Biochemist: The target is thioredoxin from Clostridium: MIQEINDKSFVNVISNSKKVVVVDFWATWCEPCKMIAPILEEIAGELKESLEIIKINDDKNREAVDKYGISNIPTMLIFKNGELQESLTGFNPKNKLKEVFSKYI

The starting antibody Fv, numbered sequentially along each chain, is: VH: EVQLQQSGAELVKPGASVKLSCKASGYTFTDDPMHWVKQRPGRGLEWIGRILPLFDLIKYNEKFKSKATLTVDKPSSTAYMQLSSLTSEDSAVYYCARMEFNGYGVLDYWGQGTTLTVSS VL: QAVVTQESALTTSPGETVTLTCRSSTGAIGGDIAANWVQEKPDHLFTGLIGGTSRRLPGVPARFSGSLIGNKAALTITGAQTEDEAIYFCALYSDFIFVFGGGTKLTVL

Co-folded model of the target and the binder:
């Protein structure tokens, strides 16, 4: 089950992970976010030794949204060693998501 | 520039059917949902339904489920709405409107509207 | 079925700040419900202004902002201009469907 975080825990979670961290920006009313959620659960299970996927609600966490300039959802930010590596926007199929995430593991 | 060009005004008799069209340009037609909205004077706006062409996903307002049928023609980037068993209550201006699939849930671009008059 | 209630009409003057509100009969807006704002100008000219309750669309003037005030969604125009005279519809988006309010006619004198 992908863990949800908030503005208060954001920096601590990405800085303390020994894995690549993917942060999924989502909202409960967002249709493509709901379509991608089971795909992310599958990837999180398949790559669990190397990758952590977490989610943050766009509506409730304005500091993270503003800091990273989130302008559409879903948006995934990929962090390694606490530093942003890449941003992937919009709905994407499983193969594309795995390809992009695997570049950093 | 996103543009939605709707078909011209229709005058039809009660009991008939009509098919309204909405031709899209300026974006990738298949990637974003097309919505349909009804406007009657003094009655505000009513959402009819939407179709997402990429996945052939259709959702209707329950009020319109037996009245409207939404389809698309992907090669021509055209959305259609068929209205059946027409009555005077169906006389209205009908709009198509786009919502970005990966956006924030707003109908950002609208067609010019098609006036439908149902009269004996 | 949700009923979406808006002020029927408001009057303001150029340079003033005006706030339009939107309420759902089924409870608080936010969380699972996004409020959206659409402007209708004469001759059925509709444009989207605000999505996701507070996200201004590209090209929309900065004087327009969306927010939550208590249980309601709000559209605030800071420094209203004469061209802002229009009808403003609130649309609630939840479970991938829309429910529209009755619209607020804004007069700028």
């Amino acid at each position: 089950m992908i863990q949800e975080i908030n503005d208060k825990s954001f920096v601590n979670v990405i800085s303390n992970s020994k894995k690549v961290v993917v942060v999924d920006f989502w909202a409960t009313w967002c249709e493509p976010c709901k379509m991608i959620a089971p795909i992310l659960e599958e990837i999180a299970g398949e790559l669990k030794e190397s990758l952590e996927i977490i989610k943050i609600n766009d509506d409730k966490n304005r500091e993270a949204v503003d800091k990273y300039g989130i302008s559409n959802i879903p948006t995934m930010l990929i962090f390694k060693n606490g530093e942003l590596q890449e941003s992937l926007t919009g709905f994407n199929p499983k193969n594309k998501l795995k390809e992009v995430f695997s570049k950093y593991i | 520039e996103v543009q939605l060009q709707q078909s011209g005004a229709e005058l039809v008799k009660p009991g008939a059917s009509v098919k309204l069209s909405c031709k899209a340009s300026g974006y990738t037609f298949t990637d974003d949902p097309m919505h349909w909205v009804k406007q009657r004077p003094g009655r505000g706006l009513e959402w009819i339904g939407r179709i997402l062409p990429l996945f052939d996903l259709i959702k209707y307002n329950e009020k319109f489920k037996s009245k409207a049928t939404l389809t698309v023609d992907k090669p021509s980037s055209t959305a259609y709405m068929q209205l059946s068993s027409l009555t005077s209550e169906d006389s209205a201006v009908y709009y198509c409107a786009r919502m970005e699939f990966n956006g924030y849930g707003v109908l950002d671009y609208w067609g010019q509207g098609t006036t439908l008059t149902v009269s004996s | 079925q949700a009923v979406v209630t808006q002020e029927s009409a408001l009057t303001t003057s150029p340079g003033e700040t005006v706030t339009l509100t939107c309420r759902s009969s089924t409870g608080a807006i936010g969380g699972d419900i996004a409020a959206n704002w659409v402007q209708e100008k004469p001759d059925h000219l509709f444009t989207g202004l605000i999505g996701g309750t507070s996200r201004r669309l590209p090209g929309v003037p900065a004087r327009f902002s969306g927010s939550l005030i208590g249980n309601k969604a709000a559209l605030t125009i800071t420094g209203a201009q004469t061209e802002d005279e229009a009808i403003y519809f609130c649309a609630l988006y939840s479970d991938f469907i829309f429910v529209f309010g009755g619209g607020t006619k804004l007069t700028v004198l």

Structural biologist: All structures and binding effects here are computed, not measured.

Biochemist: How does heavy R50F+N102K+Y104S change binding?

Structural biologist: It erodes predicted binding severely, and the design cannot be placed reliably. Originally, heavy R50 forms a salt bridge with target E31, heavy N102 hydrogen-bonds to the backbone of target I73 and F91, and heavy Y104 lies against target W29 while hydrogen-bonding to target D58. Any of these could matter.

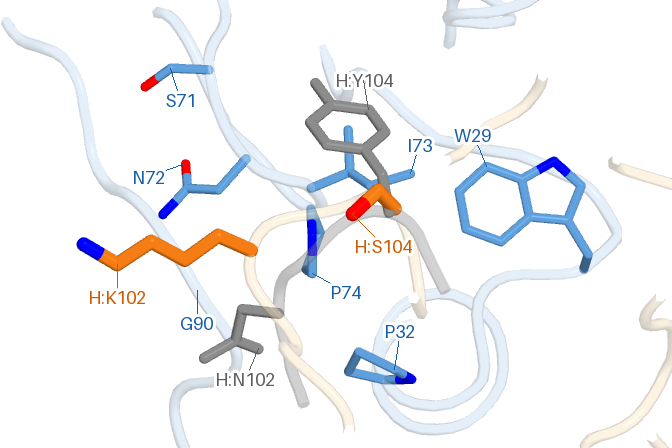
Heavy Y104S+N102K overlaid on the reference pose near target W29 and I73, with old side chains gray, new ones orange and target residues blue. The close-ups each come from a single predicted structure, whose polar contacts are dashed; the text counts only contacts that most of the models share.

Biochemist: Would heavy F101L+G105S with light D32G make the binder better?

Structural biologist: Probably not; it looks far worse, with no dependable pose. Leucine may cover target P32, M35 and F91 less well than heavy F101's ring, and glycine cannot reproduce light D32's side-chain hydrogen bond to target T28.

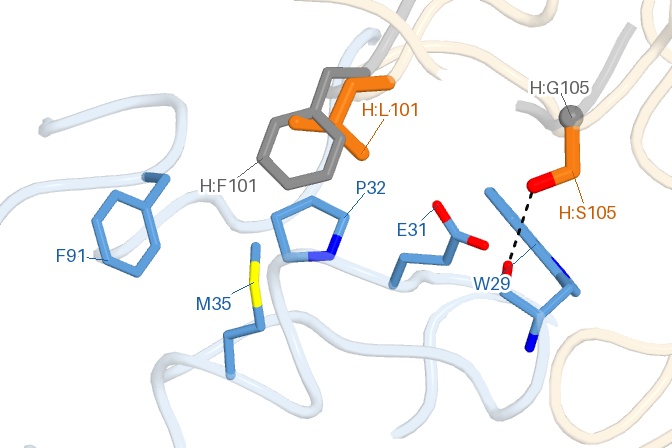
Heavy F101L+G105S near target W29, P32, M35 and F91.

Biochemist: Does light G31L+G52L+Y93F bind more tightly or more loosely?

Structural biologist: Much more loosely, by prediction, and its position is uncertain. Light G31's backbone bonds to target T28, light G52 skims target W29, and light Y93 rests against that tryptophan. Leucines may crowd the glycine sites.

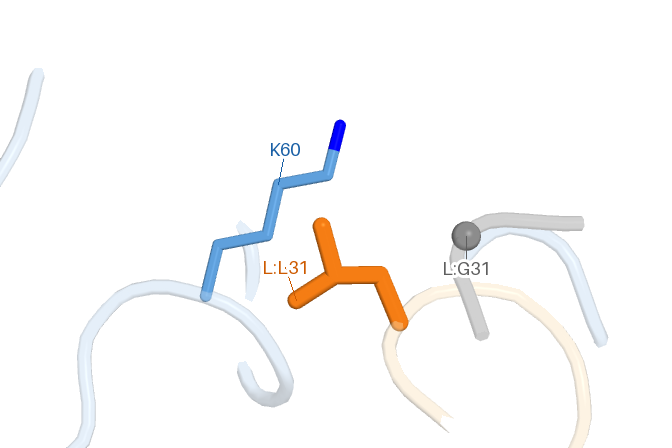
Light G31L near target K60.

Biochemist: Imagine heavy D32E+Y104S. How would affinity compare?

Structural biologist: Expected affinity is far lower. Neither residue at heavy 32 steadily contacts the target. Heavy Y104 in CDR-H3 spans target W29, D58 and S71 through I73, whereas serine only grazes W29, the likelier problem. Light R55 gains contact with target W29, but light D32 loses its bond to target T28.

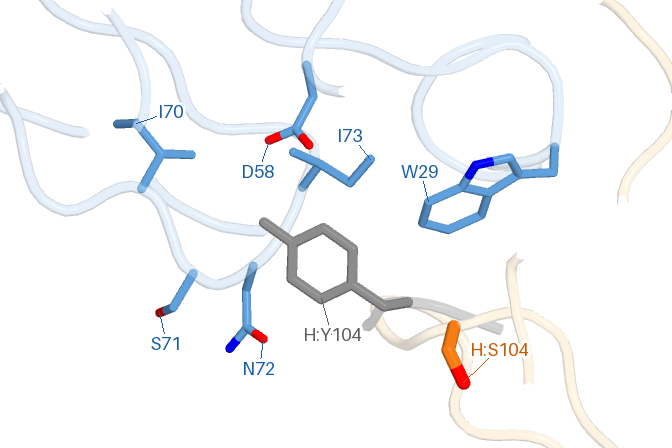
Heavy Y104S near target W29, D58 and I73.

Biochemist: Describe the effect of heavy F101A+G103A.

Structural biologist: Predicted affinity falls sharply, leaving no trustworthy pose. Alanine removes the ring covering target P32, M35 and F91. Heavy G103 only brushes target W29 and I73, but its flexibility may help shape CDR-H3.

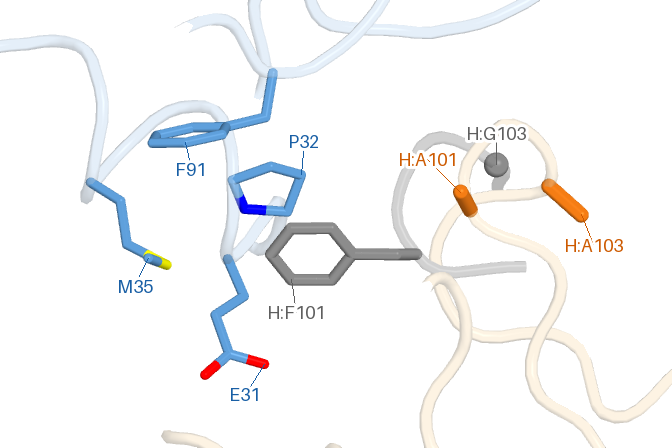
Heavy F101A+G103A overlaid on the reference pose near target P32, M35 and F91.

Biochemist: What does heavy T30V+G105S do?

Structural biologist: It boosts predicted binding and becomes the reference. Heavy 30 makes no steady contact either way, while heavy S105 nestles against target W29, which glycine hardly reached. That added contact may explain the gain, though neither substitution is tested alone.

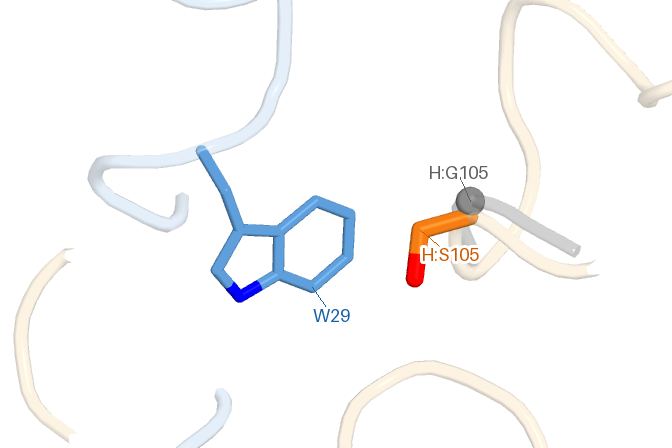
Heavy G105S beside target W29.

Biochemist: Would heavy F101Y+S105P with light F96I help?

Structural biologist: Probably not; it looks worse. Heavy Y101 still meets target E31 and P32, and heavy P105 still meets target W29. Light F96 touches target E31 and K34, but isoleucine reaches only E31, perhaps leaving the lysine's aliphatic stem uncovered.

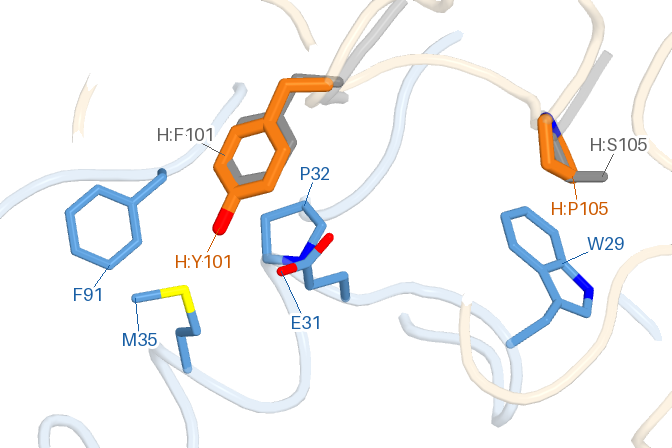
Heavy F101Y+S105P near target W29, E31 and P32.

Biochemist: Is light D32R+Y93W tighter or looser?

Structural biologist: Looser, in the predictions. Light W93 keeps tyrosine's contact with target W29 and adds a hydrogen bond to its backbone. However, light R32 gives up aspartate's bond to target T28, which may outweigh that gain.

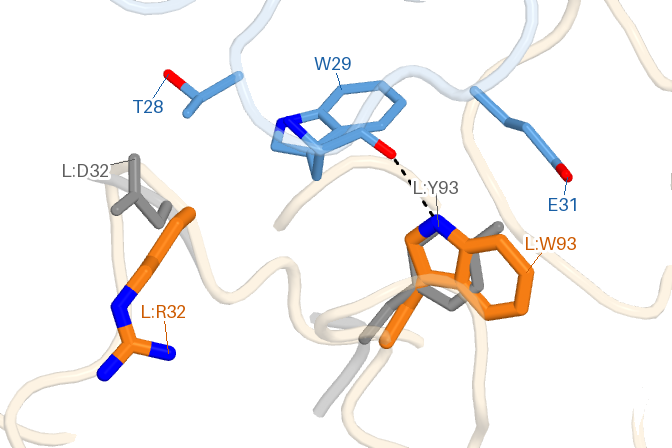
Light Y93W+D32R near target T28, W29 and E31.

Biochemist: How would affinity compare with heavy F55Q+Y104K?

Structural biologist: It is predicted to be far lower, without a reliable pose. Glutamine puts a polar group where heavy F55 covers the hydrophobic target M35 and F91, and lysine lacks heavy Y104's flat face for target W29.

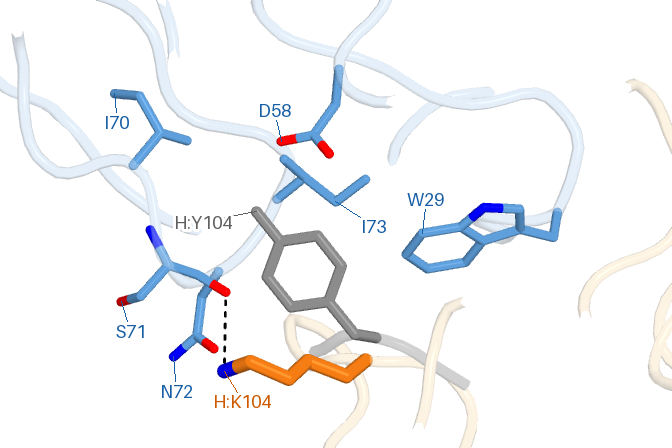
Heavy Y104K near target W29, D58 and N72.

Biochemist: Describe the effect of light Y93E+F96D.

Structural biologist: Predicted affinity drops steeply, and placement is uncertain. These CDR-L3 rings lie against target W29, E31 and K34. Carboxylates offer less nonpolar surface and may repel target E31.

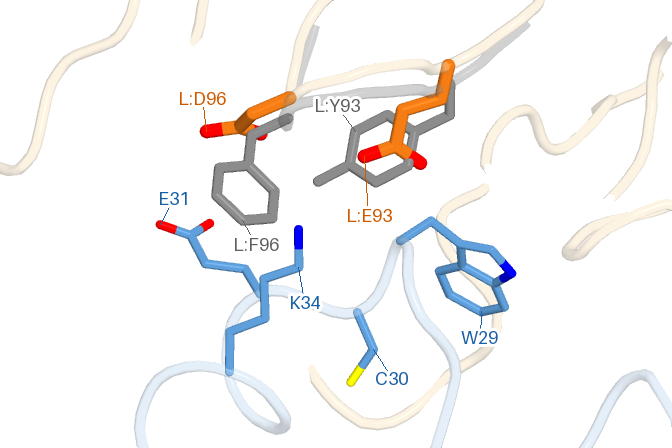
Light F96D+Y93E overlaid on the reference pose near target W29, E31 and K34.

Biochemist: How does heavy P33N+L57M change binding?

Structural biologist: Predicted binding improves, making this the reference. Heavy 33 has no steady contact before or after. Heavy L57 only skims target E31, whereas the longer, flexible methionine reaches target M35, plausibly extending the hydrophobic contact. Heavy F101 meanwhile loses touch with target E31.

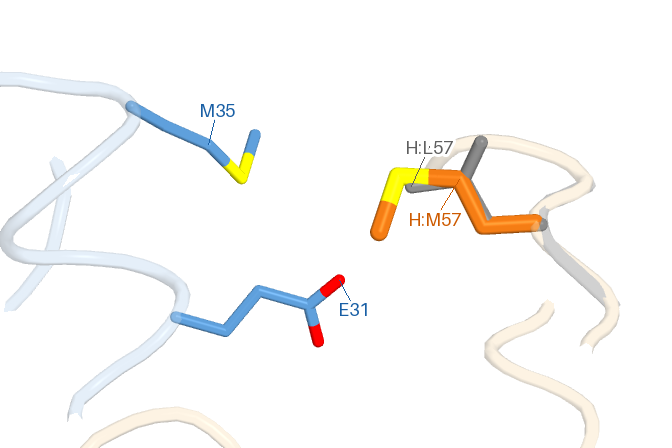
Heavy L57M near target E31 and M35.

Biochemist: Would heavy Y104K with light S54D+F96G be an improvement?

Structural biologist: Probably not; it looks far worse. Light D54 forms a salt bridge with target R62, which serine only brushed. But heavy K104 trades tyrosine's broad contacts for a hydrogen bond to target N72, heavy N102 loses its backbone bond there, and light G96 gives up target K34 and scarcely reaches E31. The new polar contacts apparently cannot offset the missing rings.

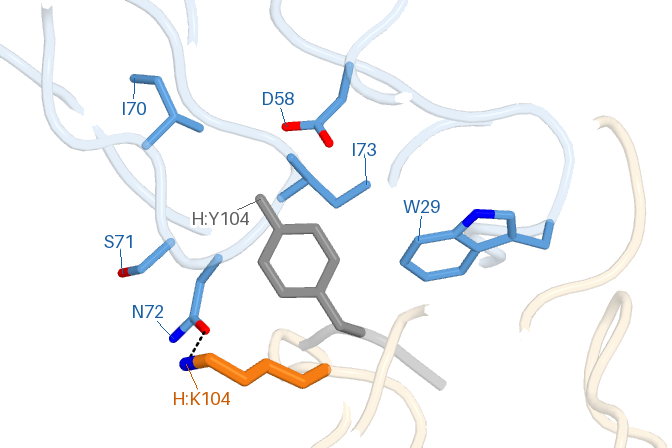
Heavy Y104K near target W29, D58 and N72.

Biochemist: Does heavy E100R with light D32E+F98Y bind more tightly or more loosely?

Structural biologist: More tightly, by prediction, so it becomes the reference. Heavy R100 hydrogen-bonds to target N72, where glutamate had no steady partner, although heavy N102's backbone bond to N72 goes. Light E32 keeps only the backbone bond to target T28, and light 98 makes no steady contact either way. Arginine's reach may help, but the contacts do not clearly explain the gain.

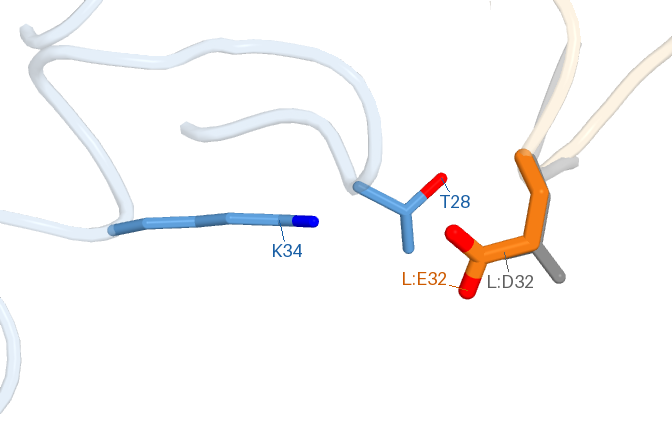
Light D32E near target T28 and K34.

Biochemist: Imagine heavy R50I with light G31S+R55L. How would affinity compare?

Structural biologist: Expected affinity is much lower, with no settled pose. The hydrophobic replacements cannot form heavy R50's salt bridge to target E31, or light R55's bonds to target D58 and the I70 backbone. Serine might also disturb light G31's backbone bond to target T28.

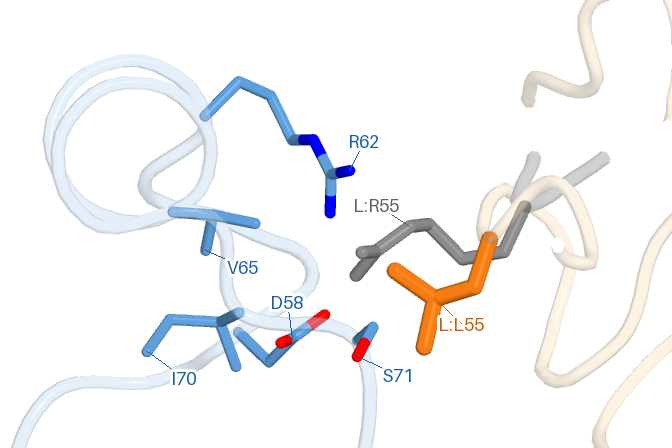
Light R55L near target D58, R62 and I70.

Biochemist: Describe the effect of heavy F55Y+Y104L.

Structural biologist: Predicted affinity falls a long way. Heavy Y55 keeps target M35 but loses F91. Heavy L104 loses the bond to target D58 and only brushes target W29 and S71, though light E32 gains contact with target T28. Hydrophobicity alone seems a poor substitute for tyrosine.

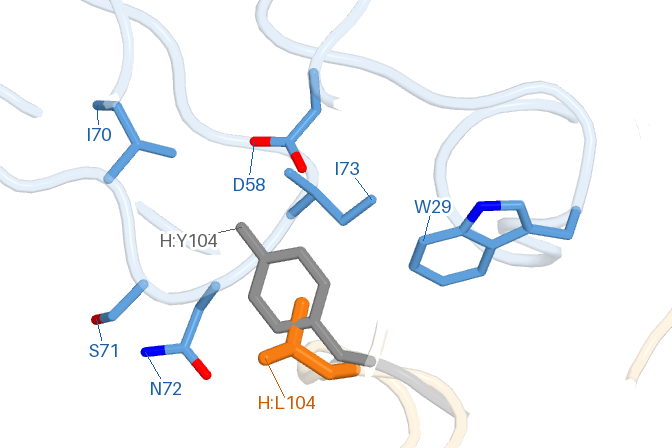
Heavy Y104L near target W29, D58 and S71.

Biochemist: What does heavy R100T+N102P with light G31N do?

Structural biologist: It greatly erodes predicted binding, and the pose is unreliable. Threonine is probably too short for heavy R100's bond to target N72. Proline lacks both the backbone NH and the side-chain amide that heavy N102 offers near target I73 and F91. Asparagine may unsettle light G31's bond to target T28.

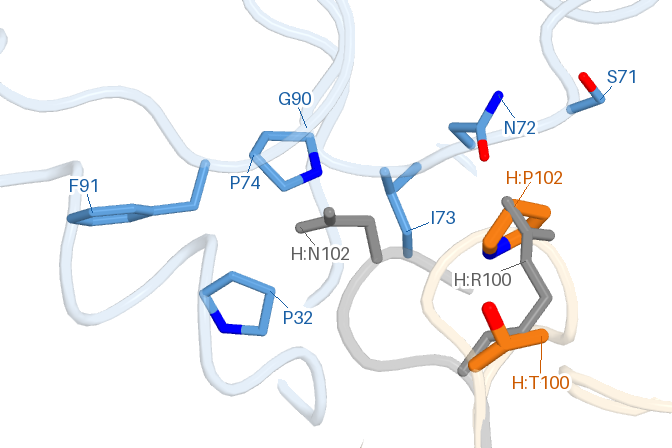
Heavy N102P+R100T overlaid on the reference pose near target N72, I73 and F91.

Biochemist: Which design is best overall?

Structural biologist: The one carrying heavy T30V+P33N+L57M+E100R+G105S and light D32E+F98Y. It is predicted to bind far better than the start, with a confidently modelled interface.

Its sequence is: VH: EVQLQQSGAELVKPGASVKLSCKASGYTFVDDNMHWVKQRPGRGLEWIGRILPLFDMIKYNEKFKSKATLTVDKPSSTAYMQLSSLTSEDSAVYYCARMRFNGYSVLDYWGQGTTLTVSS VL: QAVVTQESALTTSPGETVTLTCRSSTGAIGGEIAANWVQEKPDHLFTGLIGGTSRRLPGVPARFSGSLIGNKAALTITGAQTEDEAIYFCALYSDFIYVFGGGTKLTVL

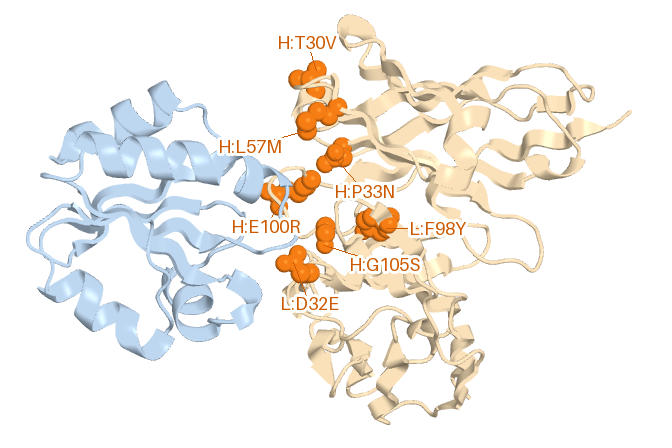
The final complex, with the target pale blue, the binder pale orange and side chains that differ from the start as orange spheres.

Biochemist: What does this target want from a binder?

Structural biologist: The predictions favor surrounding target W29 with heavy Y104 and S105 and light A34 and Y93. Tyrosine at heavy 104 supplies both a ring and a hydrogen bond to target D58; every design replacing it fares far worse. Phenylalanines suit heavy 55 and 101, over target M35 and F91, and light 96, beside target E31 and K34.

Polar anchors complete the interface: heavy R50 to target E31, light R55 to target D58, heavy R100 to target N72, heavy N102 to the backbone of target I73 and F91, and the light G31 and E32 backbone to target T28. Methionine at heavy 57 may help, though its contact is not evident in the final model.

Avoid shrinking or charging the aromatic positions, removing the salt-bridging arginines, or enlarging light G31. The predicted gains come from keeping this core and adjusting its edges, although combined substitutions leave each one's share uncertain.